Interviewer: The target is guanylate kinase from the Terrabacteria group.

Target sequence: MTQAQLTVLAGPTAVGKGTVVAALLKRYPHLRVSVSATTRNPRPGELDGVHYYFVSPSEFDSMIERGEMLEWALVHGKNKYGTPRGPVDTALAAGEPVLLEIDLAGARQVRANRPDAQFIFLAPPSWEELERRLVGRGTEGPEERERRLATARVEVEAASEFDHVVINDDVDRAVSELAGLIGLE

Starting minibinder sequence: SILEFFENIFLGDDDEDPEEDFENNSHVETGLYQFFLYVLPQITEEDKEEFFEFGKKHPAFKFYIEIILN

A model of the two together, with the target as the first chain:
């Protein structure tokens, strides 16, 4: 019986994690990215088990209590989103590598629940590069800017918690390194 | 159309800013990947052109559309 690798990809805000994942999926369109569960109602045309697992708030809470969520968050104080363990475990048991793209808080939850996963941190080429992306030429006030920079510093320091650090210096290079780590090649 | 389907999911009539929500919620971003993976087998070149024009108006989605559909 062969089990594939669960890979958790995290990184600081503005590092370009979504762009790297989109490029990875372009090159490897059969890579399984986890399907999230949510308590929000489906919108017209959304399919359960395809776009999200749509569950009631009580079902979601029960899944939390039974340890069936690898990670979850309450978003904007409204709806919960999370990663159900069952579909991930089923895919891995079938030999399918699974990618979980989540934030740092989610990655820490997964580490507590699945310490055998591979944890990859996507890092900026430098602090200065990330700082430029975060502050830009926006209209935010000095207090909001300082809060965003403080959060980013903490997020960048989290790289030491991860098994691998991949620098997003060039998207194609980062994708090639990720593909090797995930086992897609 | 597939673009109308996308718009219903990601730009609905909720009061929230869907482009900001997309950029700040990894699970919404994952939903976008699942959407495109679902439609890829049936998307036509004309559908892709509609998405490219949509991306010009909606910068938050532009690079994902161009990367996945090109």
């Amino acid at each position: 019986m062969t089990q594939a690798q669960l890979t958790v990809l995290a990184g600081p805000t503005a590092v370009g994690k979504g762009t790297v994942v989109a490029a990875l999926l372009k090159r490897y369109p059969h890579l399984r990215v986890s399907v999230s569960a949510t308590t929000r109602n489906p919108r017209p045309g959304e399919l359960d088990g395809v776009h999200y697992y749509f569950v009631s708030p009580s079902e979601f809470d029960s899944m939390i209590e039974r340890g069936e969520m690898l990670e979850w968050a309450l978003v904007h104080g409204k709806n919960k989103y999370g990663t159900p363990r069952g579909p991930v475990d089923t895919a891995l048991a079938a030999g399918e590598p699974v990618l979980l793209e989540i934030d740092l808080a989610g990655a820490r939850q997964v580490r507590a629940n699945r310490p055998d996963a591979q944890f990859i941190f996507l890092a900026p080429p430098s602090w200065e590069e990330l700082e430029r992306r975060l502050v830009g030429r926006g209209t935010e006030g000095p207090e909001e800017r300082e809060r965003r920079l403080a959060t980013a510093r903490v997020e960048v320091e989290a790289a030491s918690e991860f098994d691998h650090v991949v620098i997003n210096d060039d998207v194609d290079r980062a994708v090639s390194e990720l593909a090797g780590l995930i086992g897609l090649e | 159309s597939i673009l109308e389907f996308f718009e219903n999911i990601f730009l609905g009539d909720d009061d929230e800013d869907p482009e900001e929500d997309f950029e700040n919620n990894s699970h919404v971003e994952t939903g976008l990947y699942q959407f495109f993976l679902y439609v890829l087998p049936q998307i036509t070149e004309e559908d892709k052109e509609e998405f490219f024009e949509f991306g010009k108006k909606h910068p938050a989605f532009k690079f994902y559309i161009e990367i996945i559909l090109n």

All structures and binding outcomes here are computed predictions, not measurements.

Would p.Gly31Leu, in the binder's third helix, strengthen its grip on the target?

Designer: No, predicted binding stays roughly where it was. Gly31 only grazes target His51 and Tyr52, and leucine rests against both. However, binder Asp14 loses its salt bridge to target Arg43, one of several losses that may offset the gain. The starting design remains the parent, the best so far.

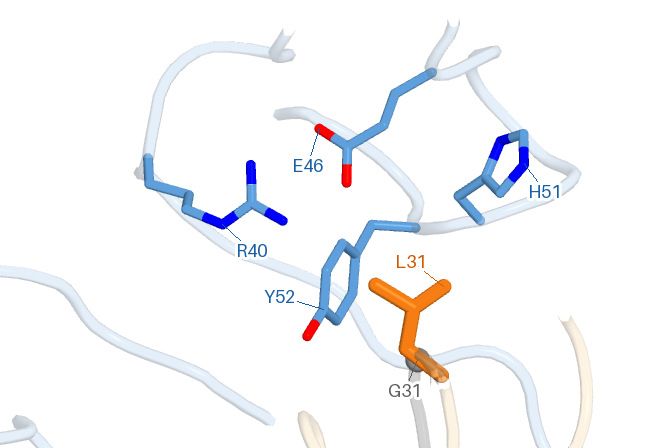
The p.Gly31Leu site near target His51 and Tyr52, with the old residue gray, the new one orange and target residues blue. Only one of the repeated predictions is pictured each time, with dashes for its possible hydrogen bonds; the text follows the consensus of the predictions, so the two can differ.

Interviewer: How does p.Tyr33Gln, in the same helix, compare with the parent?

Designer: It is predicted to fall far short. Tyr33 lies against target Val21, Ala22 and Leu25 and hydrogen bonds to Glu101 and the Gly18 backbone. The candidate cannot be placed reliably, so I can only infer that glutamine lacks the ring's reach and packing surface.

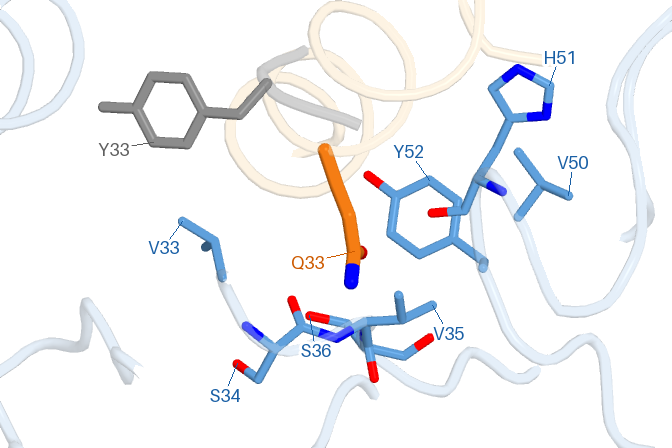
The p.Tyr33Gln candidate laid onto the parent's pose, with target Val33, Ser34, Val35 and Tyr52.

Interviewer: Also in helix 3, p.His27Tyr would impair recognition. True?

Designer: True, modelled recognition suffers. His27 hydrogen bonds to target Ser36 and Glu71 while nestling against Tyr81 and Gly82. A larger ring may fit poorly there, though this candidate's position is too uncertain to tell.

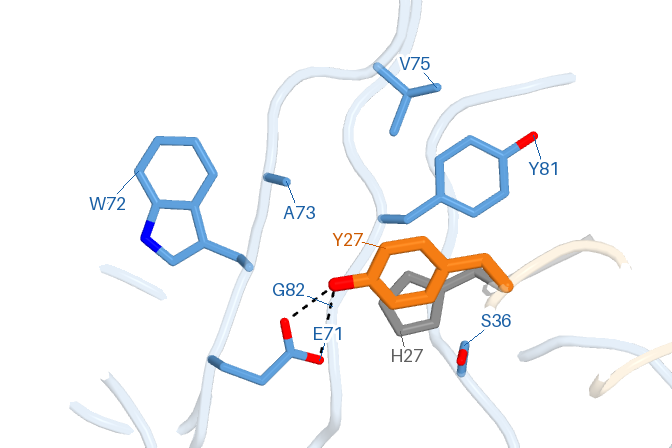
The p.His27Tyr site with target Ser36, Glu71 and Tyr81.

Interviewer: Rate p.His27Ser: helps, hurts or neutral?

Designer: It hurts predicted binding badly. No dependable bound arrangement emerges, but serine is probably too short to bridge target Ser36 and Glu71 as histidine does.

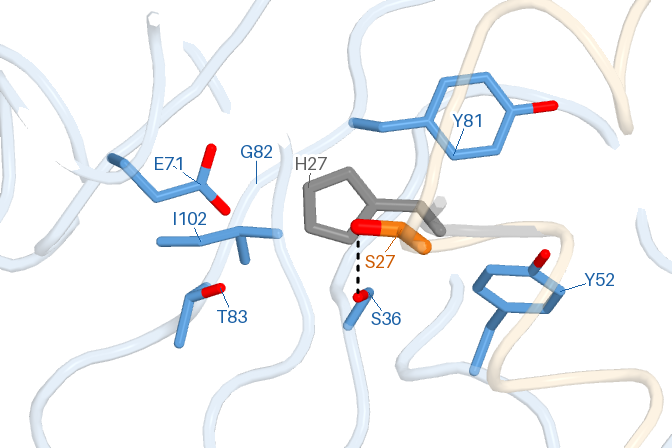
The p.His27Ser site with target Ser36, Glu71 and Gly82.

Interviewer: Does the binder bind better with p.His27Met?

Designer: No, it is expected to bind far worse. Its placement is again uncertain. Methionine offers bulk, but presumably cannot replace histidine's hydrogen bonds.

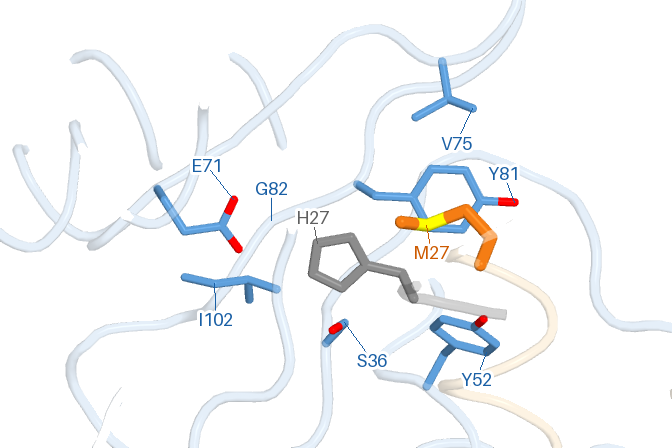
The p.His27Met site with target Ser36, Glu71 and Val75.

Interviewer: Is binding gained or reduced with p.Ile68Phe, in helix 5?

Designer: Gained, in the prediction. Ile68 touches target Ala22; phenylalanine keeps that contact, reaches Leu25 and adds a backbone hydrogen bond to Lys26. The broader ring seems to cover this target helix's nonpolar face better. This candidate becomes the parent.

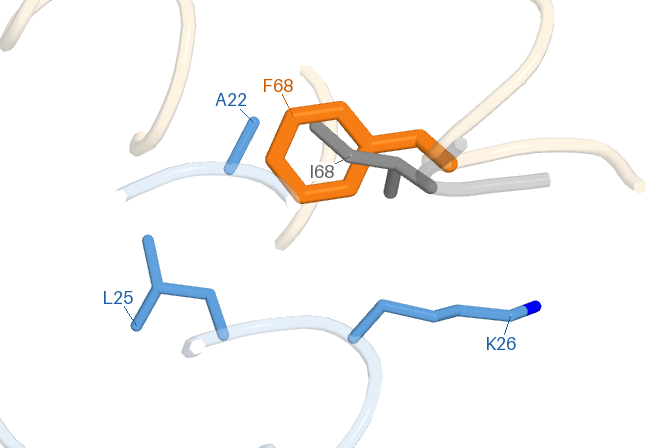
The p.Ile68Phe site with target Ala22, Leu25 and Lys26.

Interviewer: Would p.Glu29Arg, in helix 3, tighten the grip?

Designer: Yes, computed binding strengthens. Glu29 puts a negative charge beside target Glu101, whereas arginine forms a salt bridge with it. That apparently outweighs arginine's closeness to the target's positive Lys17, which also loses its hydrogen bond with binder Ser26. The substitution is carried forward.

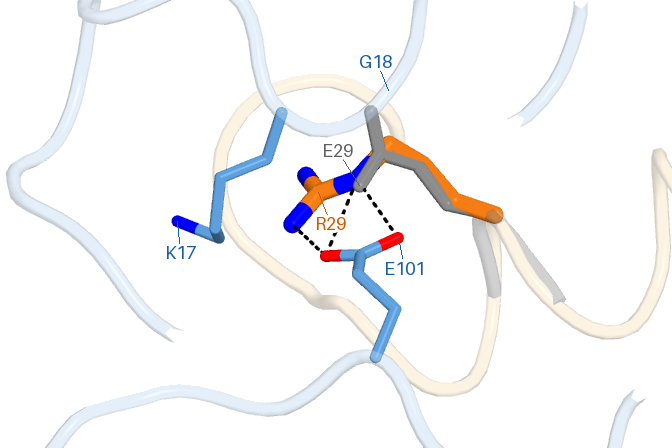
The p.Glu29Arg site with target Lys17, Gly18 and Glu101.

Interviewer: Evaluate p.His27Ile against this parent.

Designer: It is predicted to underperform by a wide margin. Isoleucine retains only the contact with target Tyr81. Its hydrocarbon side chain cannot hydrogen bond to Ser36 or Glu71, which likely explains the drop.

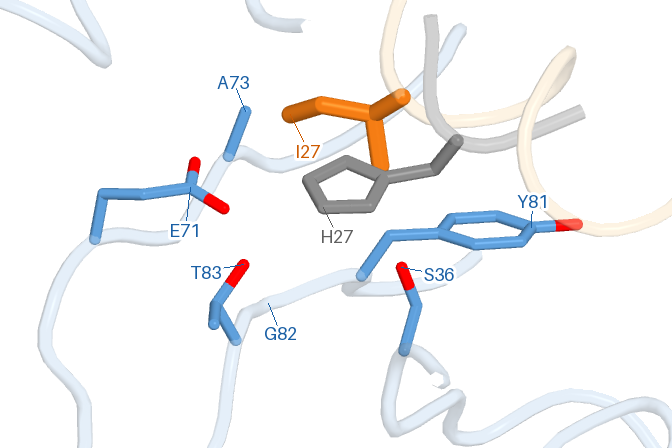
The p.His27Ile site with target Ser36, Glu71 and Tyr81.

Interviewer: On the current parent, p.Gly31Leu would impair recognition. True?

Designer: Not true; predicted recognition improves, and Leu31 is kept. Leucine again fills space against target His51 and Tyr52, and now binder Thr30 and Gln34 settle against target Val33. Some contacts go, including His27's backbone bond to target Tyr52, but no salt bridge is lost. The substitution's value seems to depend on its background, which now includes Phe68 and Arg29.

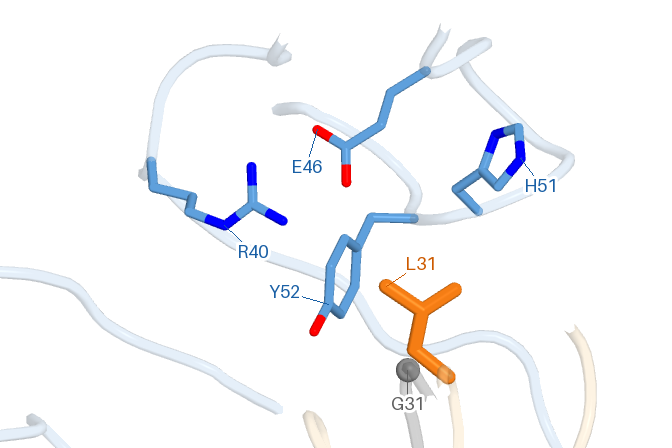
The p.Gly31Leu site with target Arg40, Glu46, His51 and Tyr52.

Interviewer: Is p.Leu69Asp, in helix 5, helpful, harmful or neutral?

Designer: Very harmful to modelled binding. Leu69 merely brushes target Lys26, and aspartate makes no lasting contact, so direct contacts explain little. The charge may disturb the binder's own packing: its Leu37 and Leu40 lose touch with target Leu25 and Lys26.

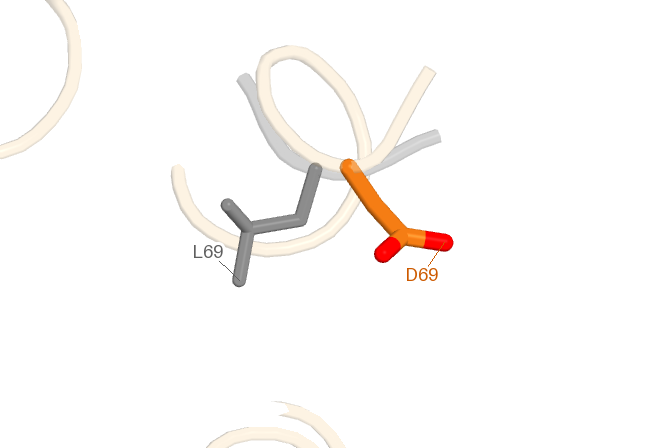
The p.Leu69Asp site, with no target residue close enough to draw.

Interviewer: Is binding better with p.Ile9Met, in helix 1?

Designer: No, it is predicted to be about the same. Methionine keeps the backbone hydrogen bond to target Arg43 and the contact with Glu46. It also reaches target His51, to no evident benefit, so Ile9 stays.

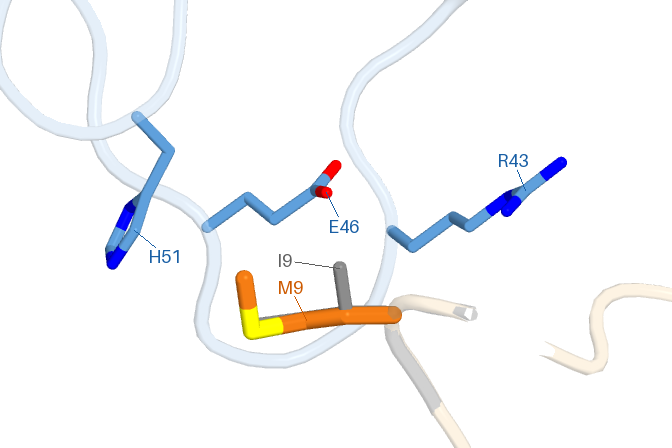
The p.Ile9Met site with target Arg43, Glu46 and His51.

Interviewer: With binder Leu31 in place, does p.His27Ile raise or reduce binding?

Designer: It sharply reduces computed binding. The hydrogen bonds to target Ser36 and Glu71 vanish again, leaving only Tyr81 in contact. Binder Asp15 also loses its salt bridge to target Arg43.

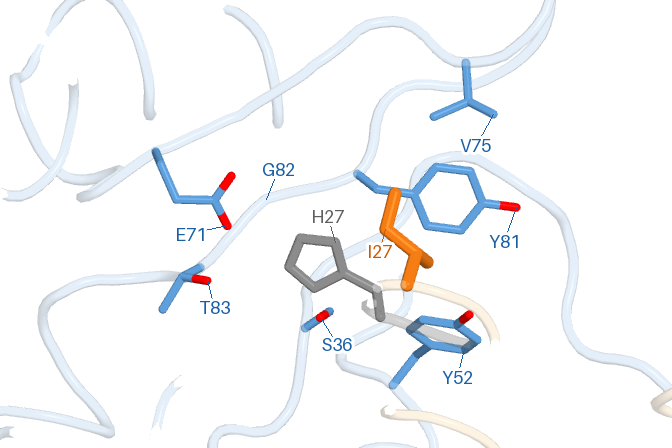
The p.His27Ile site with target Ser36, Tyr52, Glu71 and Tyr81.

Interviewer: Would p.His27Leu give a firmer hold?

Designer: No, the predicted hold is much weaker. Leucine, like isoleucine, meets only target Tyr81. Moving the branch point rescues nothing, which suggests that the site needs a polar ring.

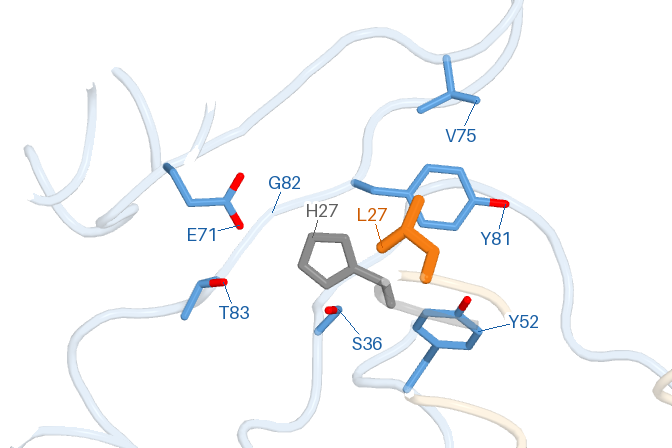
The p.His27Leu site with target Ser36, Glu71 and Tyr81.

Interviewer: How does p.His27Tyr fare against the present parent?

Designer: It is expected to underperform, though less severely than leucine. Tyrosine keeps a hydrogen bond to target Glu71, lies against Val75, Tyr81 and Gly82, and bonds to the Tyr81 backbone, but it misses Ser36. It appears to do only part of histidine's job.

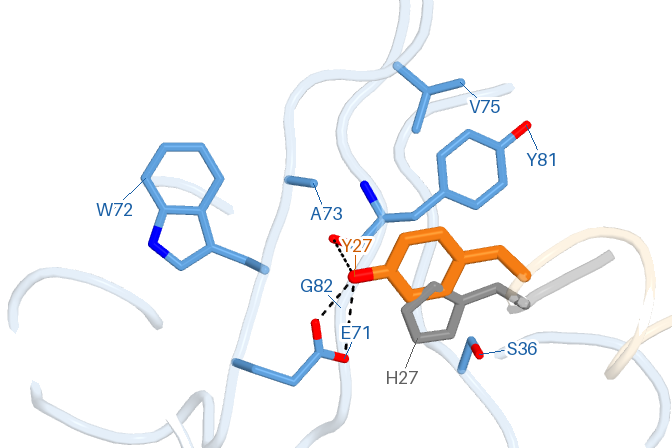
The p.His27Tyr site with target Ser36, Glu71, Val75 and Tyr81.

Interviewer: In a binder loop, p.Gly12Thr would impair recognition. True?

Designer: Not true; modelled recognition holds steady. Threonine leans on target Arg43, which glycine scarcely reaches, but binder Asp14 loses its salt bridge to that arginine. The two effects may cancel, and the parent is unchanged.

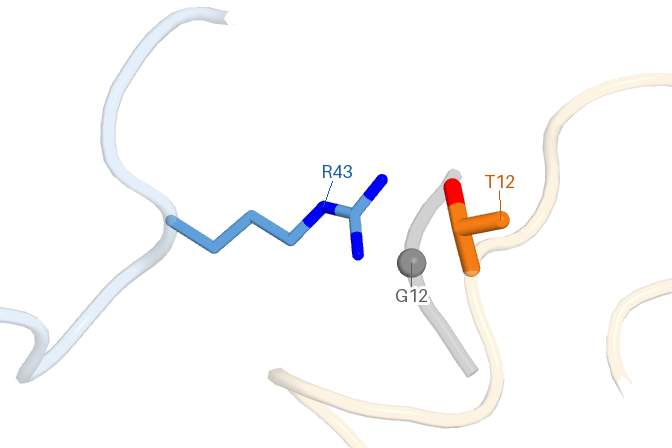
The p.Gly12Thr site with target Arg43.

Interviewer: How do you rate p.Ile9Arg?

Designer: It hurts predicted binding greatly. Arginine preserves isoleucine's contacts with target Arg43 and Glu46 and adds a hydrogen bond to His51, so its own contacts don't explain the result. Since methionine is tolerated, a positive charge near target Arg43 may be the problem.

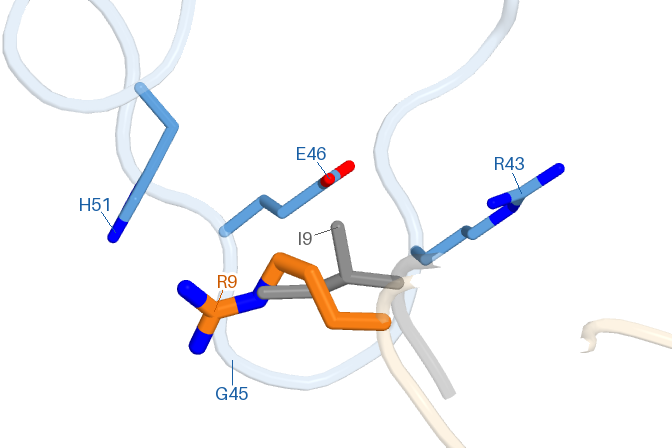
The p.Ile9Arg site with target Arg43, Gly45, Glu46 and His51.

Interviewer: Does p.Glu23Gln, in helix 2, improve binding?

Designer: No, the prediction is about the same, and Glu23 stays. Glutamate only skims target Arg137, and glutamine finds no steady partner, so this charge seems to matter little.

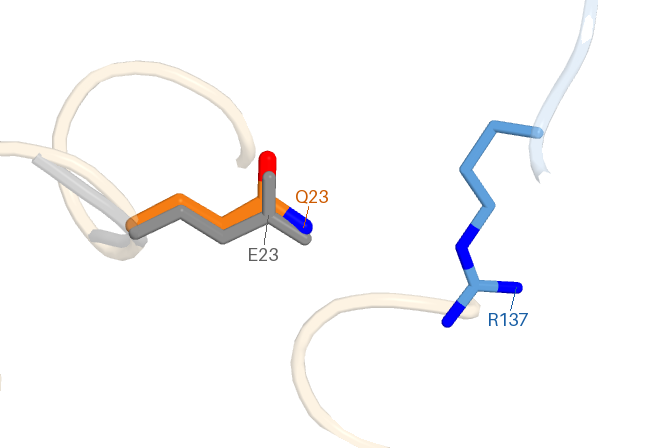
The p.Glu23Gln site with target Arg137.

Interviewer: Is binding gained or reduced with p.Phe63Asp, in helix 5?

Designer: Predicted binding is gained, and the substitution is kept. Both residues make only glancing contact with target Thr19, so the contacts leave the improvement unexplained.

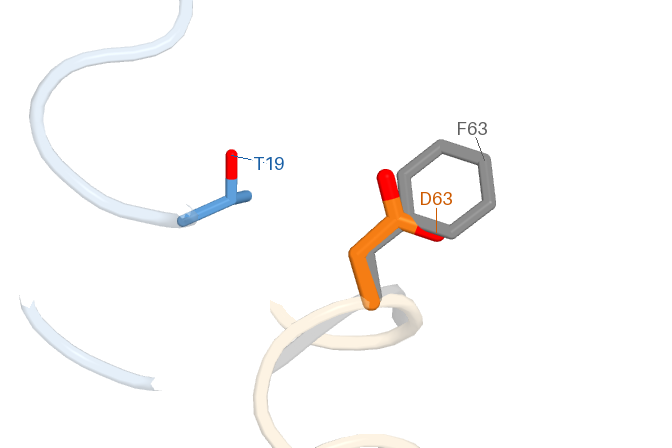
The p.Phe63Asp site with target Thr19.

Interviewer: Which candidate is best overall?

Designer: The one combining p.Glu29Arg, p.Gly31Leu, p.Phe63Asp and p.Ile68Phe. It is predicted to bind far better than the start, with a confidently modelled interface.

Its sequence is: SILEFFENIFLGDDDEDPEEDFENNSHVRTLLYQFFLYVLPQITEEDKEEFFEFGKKHPAFKDYIEIFLN

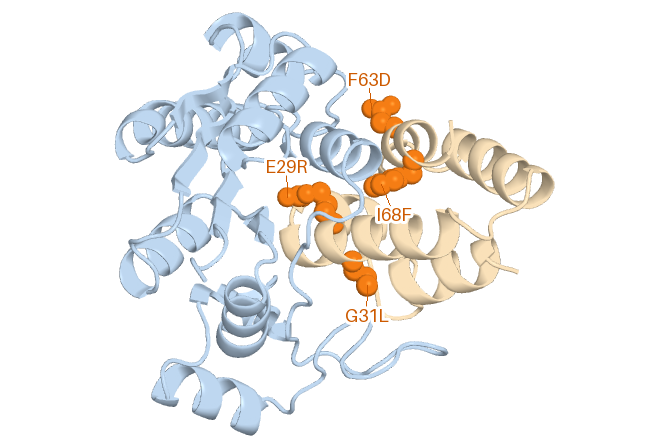
The whole final complex, with the target pale blue, the binder pale orange and side chains that differ from the start as orange spheres.

Interviewer: What does this target want from a binder?

Designer: The predictions favor an interface carried mainly by binder helices 3 and 5. In helix 3, they favor histidine at 27 to link target Ser36 and Glu71, and tyrosine at 33 to combine packing with hydrogen bonds. Arginine at 29 pairs with target Glu101, and leucine at 31 covers target His51 and Tyr52, though its benefit depends on the background. In helix 5, they favor an aromatic ring at 68 against the target helix around Ala22, and aspartate at 63 for unclear reasons.

They argue against replacing binder His27 or Tyr33, leaving a negative charge at 29, or putting arginine at 9 or aspartate at 69. Extra contact at binder positions 9 and 12 brings no predicted gain.